An antibody facing this site on a DUF4926 domain-containing protein from Eubacteriales had a mixed surface to cover: strands on which leucine, isoleucine and tyrosine lie beside glutamates. It had to bury the greasy side chains without stranding the charged ones. All structures and effects described here were predicted computationally and judged at the binding interface, not measured.

Target sequence: MYEELQVVKATKNLSDKVKMGCIGTILYVYFEEKRGYEVEFVNDDYETLDILTVGETDIEIVENNMR

Starting Fv: VH: QVQLVQSGAEVKKPGSSVKVSCKASGGTFSGYAVGWVRQAPGQGLEWVGSVLPTLGITNYARKFQGRVTITADKSSNIAYMELTSLRFEDTAVYYCARGEGFILLASLKVIQHEMDVWGQGTTVTVSS VL: QSALTQPPSASGSPGQSVTISCTGTYNDIGRHHFVSWYQQHAGKVPKLMIFEVSKRPSGVPDRFSGSKSGNTASLTVSGLQAEDEADYYCSSFDSSVKGLVFGGGTKLTVL

Folding the sequences together gives this model.
């Protein structure tokens, strides 16, 4: 389960602009049948690459020792 | 319980400005965004812009950018929309509406994605 | 700039179901989960009927339901009643303009 303002990375390619490993921030958490997330994905210069609605398995928390 | 009460009807000349107020009564804006939506006679709904009163963060539809200023005073629970350089096609009913939103962090823009409480509307007529 | 396309009118008889479509693009309905529907009776203010695609606010009867598939959202009104005669507007977040967009509206007539 993830919460608003958590920093995450894409676990797979999610769009033409958002590839596996791309970093984003959770902007909104919603519930319908499953927990979903609105995520703003950014490049290394903190410019928006894409804004996507994603599911739990499309993202994971960024950890200190990632990579 | 919360009601949004707007200022009264306005008749304005082309080139002038209008400022419409929207007061929360029976509650506060408390974490909600406040948006402005207009409806020209016989036409549909058109988003003008929104403000998040707690932080003062705004977002304007591109069509109105440069002519609209949306503000809020969270202590008084009043939001305002000011539209300048009025044209005949700005004749419409202007609604304020509160609802949930989030902030695009890279651009600092509020995104209000629903509007659950609406004001009664303020008719603005632009006439020579 | 995406516009959400709705049929200009729809109709049904009392007790039947009607579905109103709202078609956008990948940049709004297709990739985001922020579709809302508003009911507006003649001369009245809009009322939120559905938000986040399929959720109903408190006080909205369950005969109003929402869904989406691909770039198209749908509002279904079942068990039609005379008071359902109104204009219906969809809206969505559009990430390409970083803002909110509305459909052109659908006049629902109850025969």

Antibody residues are marked HC (heavy chain) or LC (light chain), and unmarked residues belong to the target. Numbering is sequential along each chain. Each mutant was made from, and compared with, the running best, initially the starting Fv.

## HC F102I/LC S95Y

The pair HC F102I/LC S95Y was predicted to diminish binding. HC Phe102, in CDR-H3, had packed against Leu27, Tyr28 and Glu38, and LC Ser95, in CDR-L3, against Ile51. The mutant could not be placed reliably, so either the lost ring or the added bulk may have been responsible.

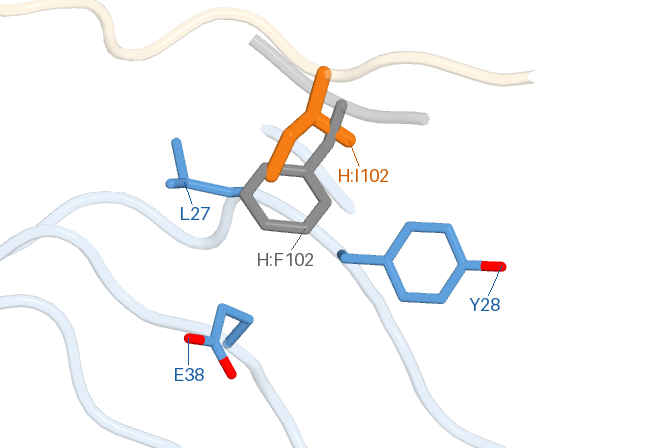
HC F102I near Leu27, Tyr28 and Glu38, with the old side chain gray, the new one orange and target residues blue. These views use one predicted model apiece and draw its polar contacts as dashes; a bond that most other predictions lack is treated as absent in the text.

## HC L105P

HC L105P left predicted binding about the same. This CDR-H3 leucine had rested on Thr25 and Leu27 and hydrogen-bonded to Glu40 through its backbone. Proline, which has no backbone NH, only grazed them. New contacts elsewhere, including HC Leu104 on Leu27, may have compensated. The edit was not kept.

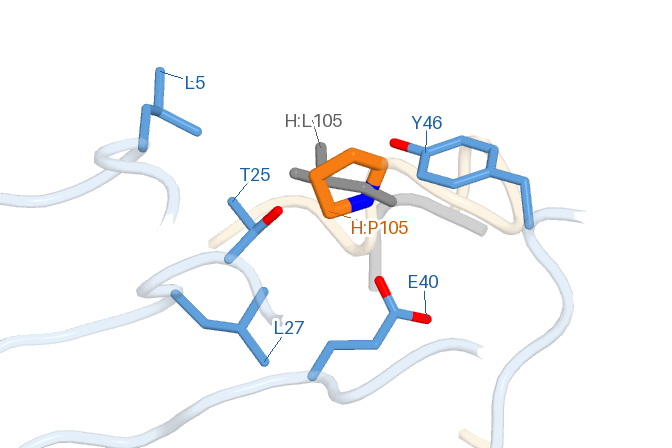
HC L105P with Leu5, Thr25, Leu27, Glu40 and Tyr46.

## LC Y26A/S54A

With LC Y26A/S54A, the modelled interaction hardly changed. LC Tyr26, in CDR-L1, had merely brushed Leu14, Ser15 and Leu52, and alanine made no lasting contact. LC Ser54, in CDR-L2, gave up a hydrogen bond to Glu32. Neither side chain seemed essential, and the starting Fv remained the running best.

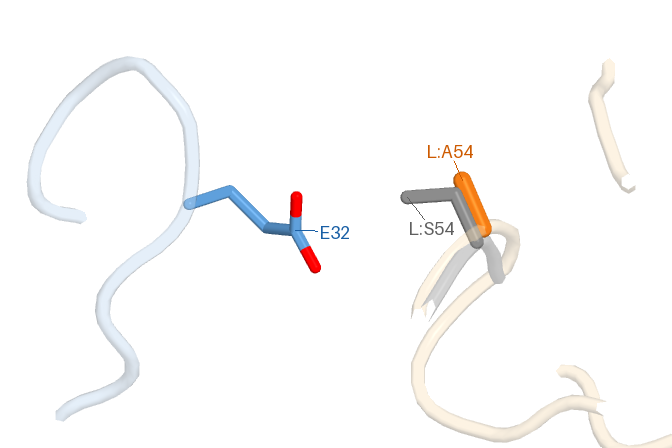
LC S54A beside Glu32.

## HC F102H/L105A

HC F102H/L105A was predicted to destabilize the complex severely. Both original side chains had covered Leu27, and the mutant had no dependable pose. A more polar ring and a short methyl group probably covered that hydrophobic patch poorly, though their effects could not be separated.

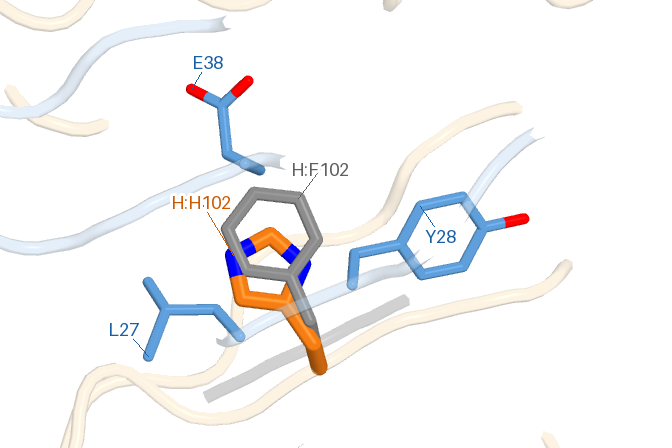
HC F102H, laid onto the earlier design's pose, with Leu27, Tyr28 and Glu38.

## HC H113M

Predicted binding was essentially unmoved by HC H113M. Methionine packed on Tyr28 as the CDR-H3 histidine had, suggesting that this contact did not need a ring. Gains and losses elsewhere appeared to cancel, and the histidine stayed.

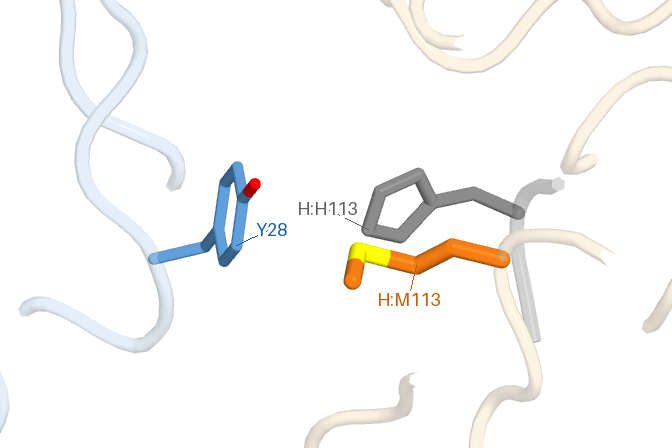
HC H113M against Tyr28.

## HC L104N

HC L104N made the modelled interaction much weaker. The CDR-H3 leucine had packed on Ile51, and with asparagine no trustworthy pose emerged. A polar amide is presumably a poor partner for an isoleucine side chain.

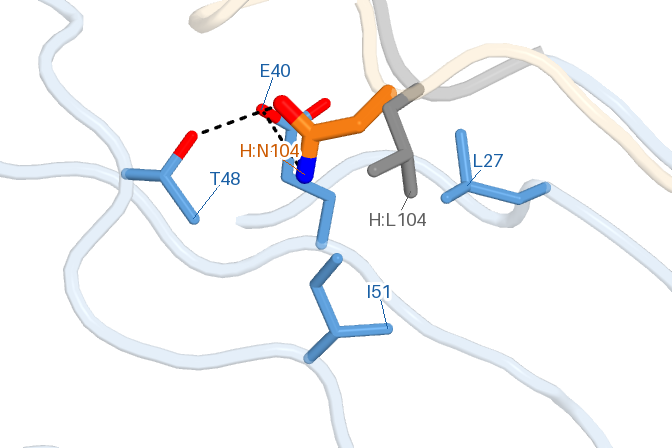
HC L104N with Leu27, Glu40, Thr48 and Ile51.

## LC R31L

LC R31L was predicted to boost binding and became the running best. The CDR-L1 arginine had formed a salt bridge with Asp50, packed on Leu52 and made backbone hydrogen bonds with Thr53. Leucine lost the salt bridge and the backbone-to-backbone bond, but packed on both Leu52 and Thr53 and kept the other bond to Thr53. Elsewhere, HC Ser107 gained hydrogen bonds to Glu40 and Thr48, while LC Lys55 lost its bond to the Phe31 backbone. Exposed salt bridges often contribute little, so compact nonpolar packing may have been worth more.

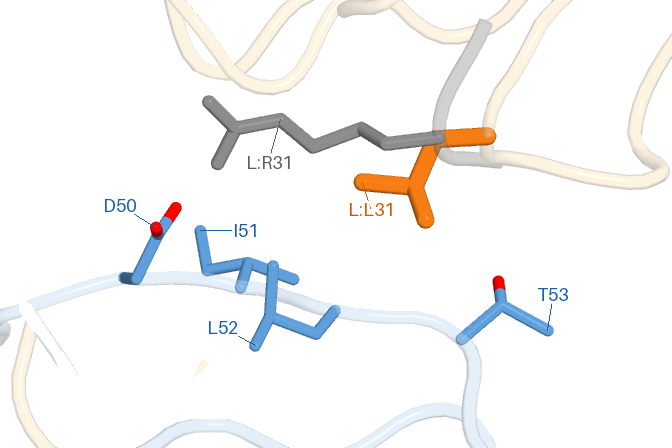
LC R31L with Asp50, Ile51, Leu52 and Thr53.

## LC S95I

Predicted binding fell sharply with LC S95I. In the running best, the serine only just reached Ile51. Isoleucine might seem a natural partner, but the mutant gave no reliable pose. Together with the earlier tyrosine mutant, this suggested little room for a larger side chain.

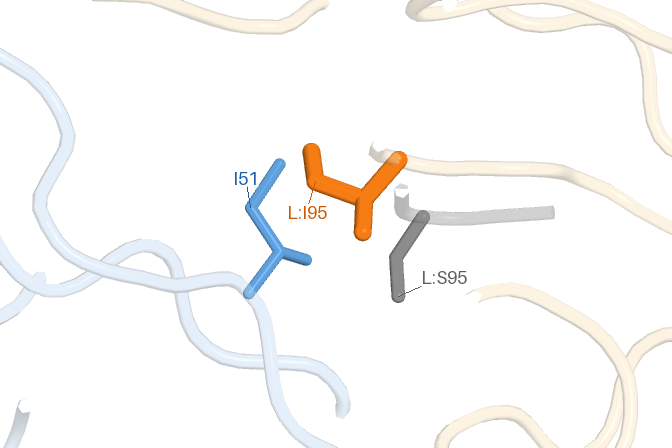
LC S95I near Ile51.

## LC F34Y

LC F34Y was predicted to destabilize the complex greatly. The CDR-L1 phenylalanine had nestled against Tyr28, Tyr30 and Glu38, whereas the tyrosine mutant could not be docked with confidence. The added hydroxyl may have clashed, or been buried without a partner.

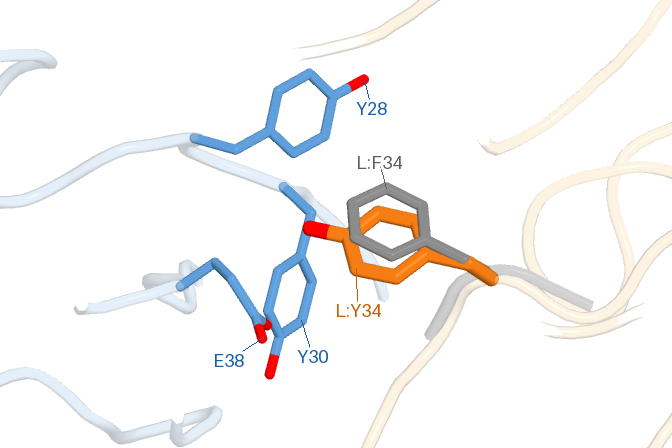
LC F34Y among Tyr28, Tyr30 and Glu38.

## HC L104W

The modelled interaction became far weaker with HC L104W. Leucine's contact with Ile51 gave way to an uncertain pose. Since both a polar amide and a large indole fared badly, this position probably selected for shape as well as hydrophobicity.

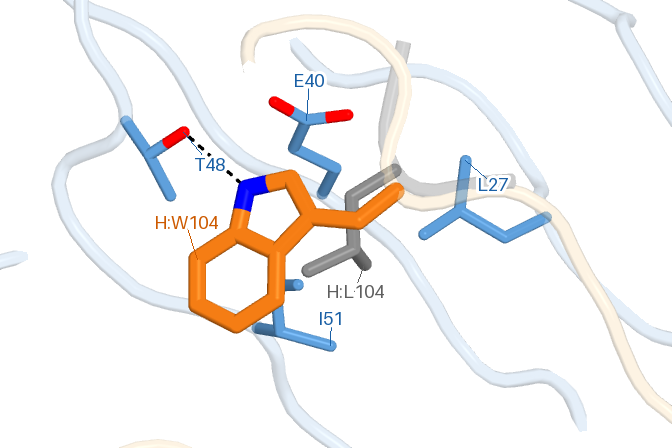
HC L104W with Leu27, Glu40, Thr48 and Ile51.

## HC L105F

HC L105F was predicted to diminish binding. Phenylalanine retained leucine's contact with Leu27 and its backbone bond to Glu40, and also reached Leu5 and Thr25. However, HC Ser107 lost its bonds to Glu40, and HC Phe102 lost touch with Glu38. The rigid ring may have gained its contacts by shifting the loop.

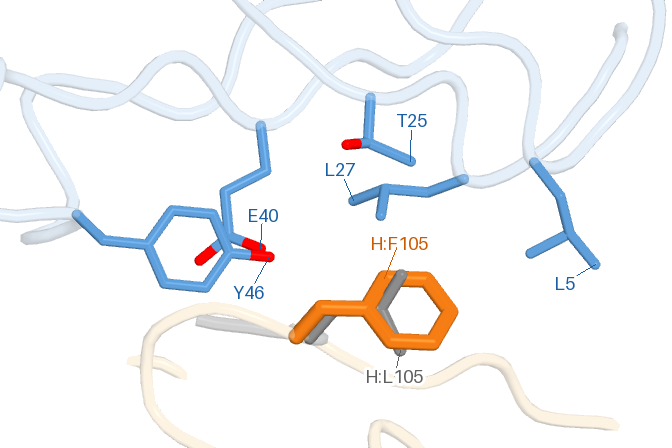
HC L105F with Leu5, Thr25, Leu27, Glu40 and Tyr46.

## HC L105Q/LC E52L

Together, HC L105Q/LC E52L were predicted to stabilize the complex, and both entered the running best. HC Gln105 packed on Leu5 and Thr25 in place of Leu27, keeping the backbone bond to Glu40. In CDR-L2, LC Glu52 had packed on and hydrogen-bonded to Tyr28; leucine dropped that bond but lay against both Tyr28 and Tyr30.

Replacing a carboxylate with hydrocarbon plausibly suited this aromatic patch on an acidic target, though neither edit was tested alone. HC Ser107 and HC Phe102 lost the same contacts as with HC L105F, so those losses alone did not decide the outcome.

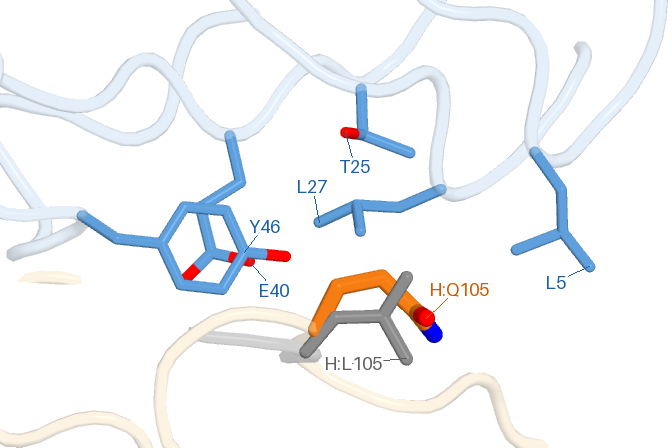
HC L105Q with Leu5, Thr25, Leu27, Glu40 and Tyr46.

## LC H32Y

LC H32Y was predicted to diminish binding drastically. The CDR-L1 histidine had hydrogen-bonded to Glu38 while packing on it and on Ile51. No credible pose was found with tyrosine, whose longer ring probably could not fit the same space and still make that bond.

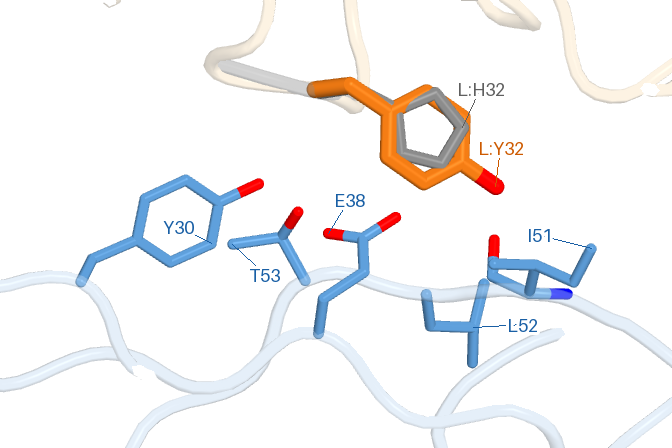
LC H32Y, laid onto the earlier design's pose, with Tyr30, Glu38, Ile51, Leu52 and Thr53.

## LC F34R

LC F34R greatly weakened the modelled interaction. Phenylalanine had been packed against Tyr28, Tyr30 and Glu38. Arginine could in principle pair with the glutamate, yet the mutant's placement was unreliable. As with tyrosine, a longer side chain with a polar tip seemed ill-suited here.

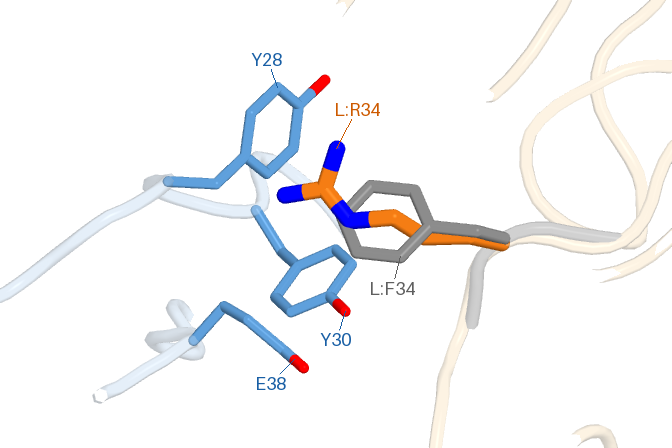
LC F34R, laid onto the earlier design's pose, with Tyr28, Tyr30 and Glu38.

## HC L104Y

A large drop in predicted binding followed HC L104Y. The leucine had still been resting on Ile51, and tyrosine left the pose unresolved. This reinforced the inference that the spot suited a medium-sized aliphatic side chain.

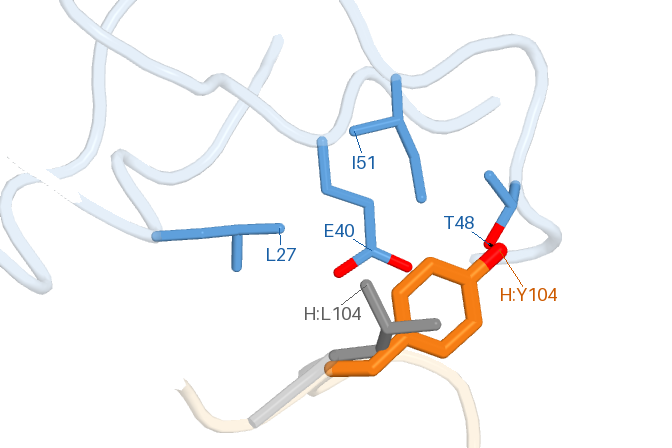
HC L104Y with Leu27, Glu40, Thr48 and Ile51.

## HC A106I/LC S54G

HC A106I/LC S54G was predicted to destabilize the complex. In CDR-H3, isoleucine kept alanine's backbone bond to Glu40 but packed on Glu40 and Val42 instead of Tyr46. LC Ser54 had no steady contact by then, and glycine scarcely met Glu32. Tyr28 gained hydrogen bonds from HC Glu100 and HC His113, but LC Leu52 came off Tyr28, LC Phe34 off Tyr30 and HC Gln105 off Thr25. That lost packing may explain the result, though it could not be assigned to either edit.

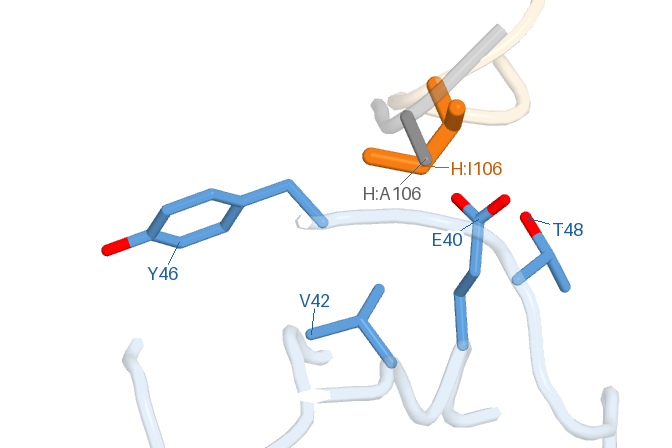
HC A106I with Glu40, Val42, Tyr46 and Thr48.

## LC S54E

With LC S54E, the modelled interaction got stronger, and the edit was kept. Where serine had made no steady contact, glutamate formed a salt bridge with Arg35, on a target helix. It also came near the like-charged Glu32, but the attraction apparently outweighed the repulsion.

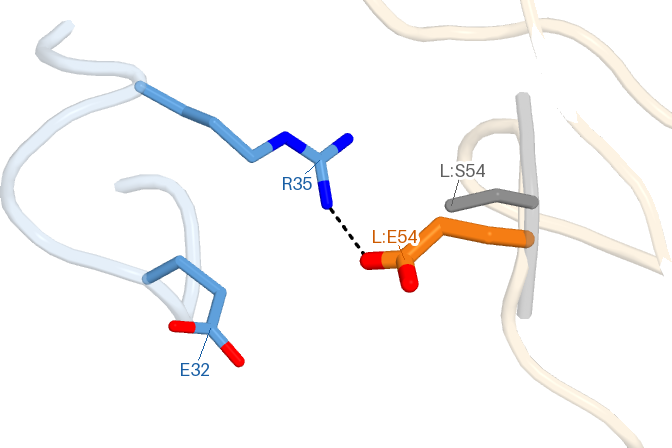
LC S54E with Glu32 and Arg35.

## Final design

The best design overall carried HC L105Q and LC R31L/E52L/S54E. It was predicted to bind far better than the starting Fv, with moderate confidence in the modelled interface.

Final Fv: VH: QVQLVQSGAEVKKPGSSVKVSCKASGGTFSGYAVGWVRQAPGQGLEWVGSVLPTLGITNYARKFQGRVTITADKSSNIAYMELTSLRFEDTAVYYCARGEGFILQASLKVIQHEMDVWGQGTTVTVSS VL: QSALTQPPSASGSPGQSVTISCTGTYNDIGLHHFVSWYQQHAGKVPKLMIFLVEKRPSGVPDRFSGSKSGNTASLTVSGLQAEDEADYYCSSFDSSVKGLVFGGGTKLTVL

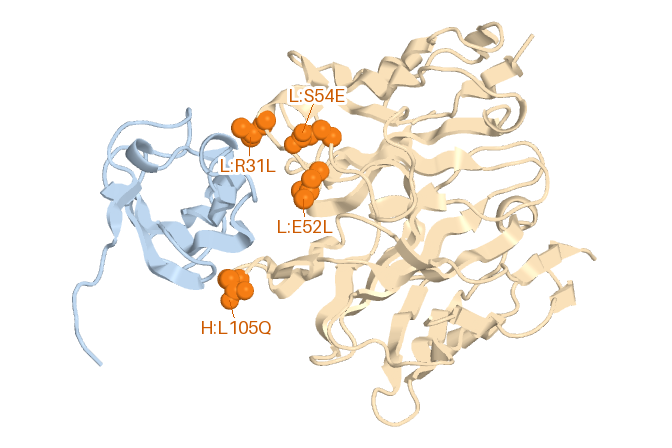
The whole final complex, with the target pale blue, the antibody pale orange and the side chains that differ from the start as orange spheres.

## What the target wants from a binder

The predictions favored a closely fitted core: LC Phe34 against Tyr28, Tyr30 and Glu38, HC Leu104 on Ile51, and LC His32 hydrogen-bonded to Glu38. HC Phe102 on Leu27 and Tyr28 also looked worth keeping, although it was only changed alongside other edits. The backbones of HC Gln105 and HC Ala106 bonded to Glu40.

The predicted gains lay around that core. They came from leucine at LC 31 against Leu52 and Thr53, glutamate at LC 54 facing Arg35, and the combination of leucine at LC 52 over the tyrosines with glutamine at HC 105.

The models argued against polar or aromatic replacements at HC 104, longer polar-tipped side chains at LC 34, tyrosine at LC 32, bulk at LC 95 and phenylalanine at HC 105. Overall, they favored keeping the size and chemistry of the core and adding well-matched packing or charge at its edges.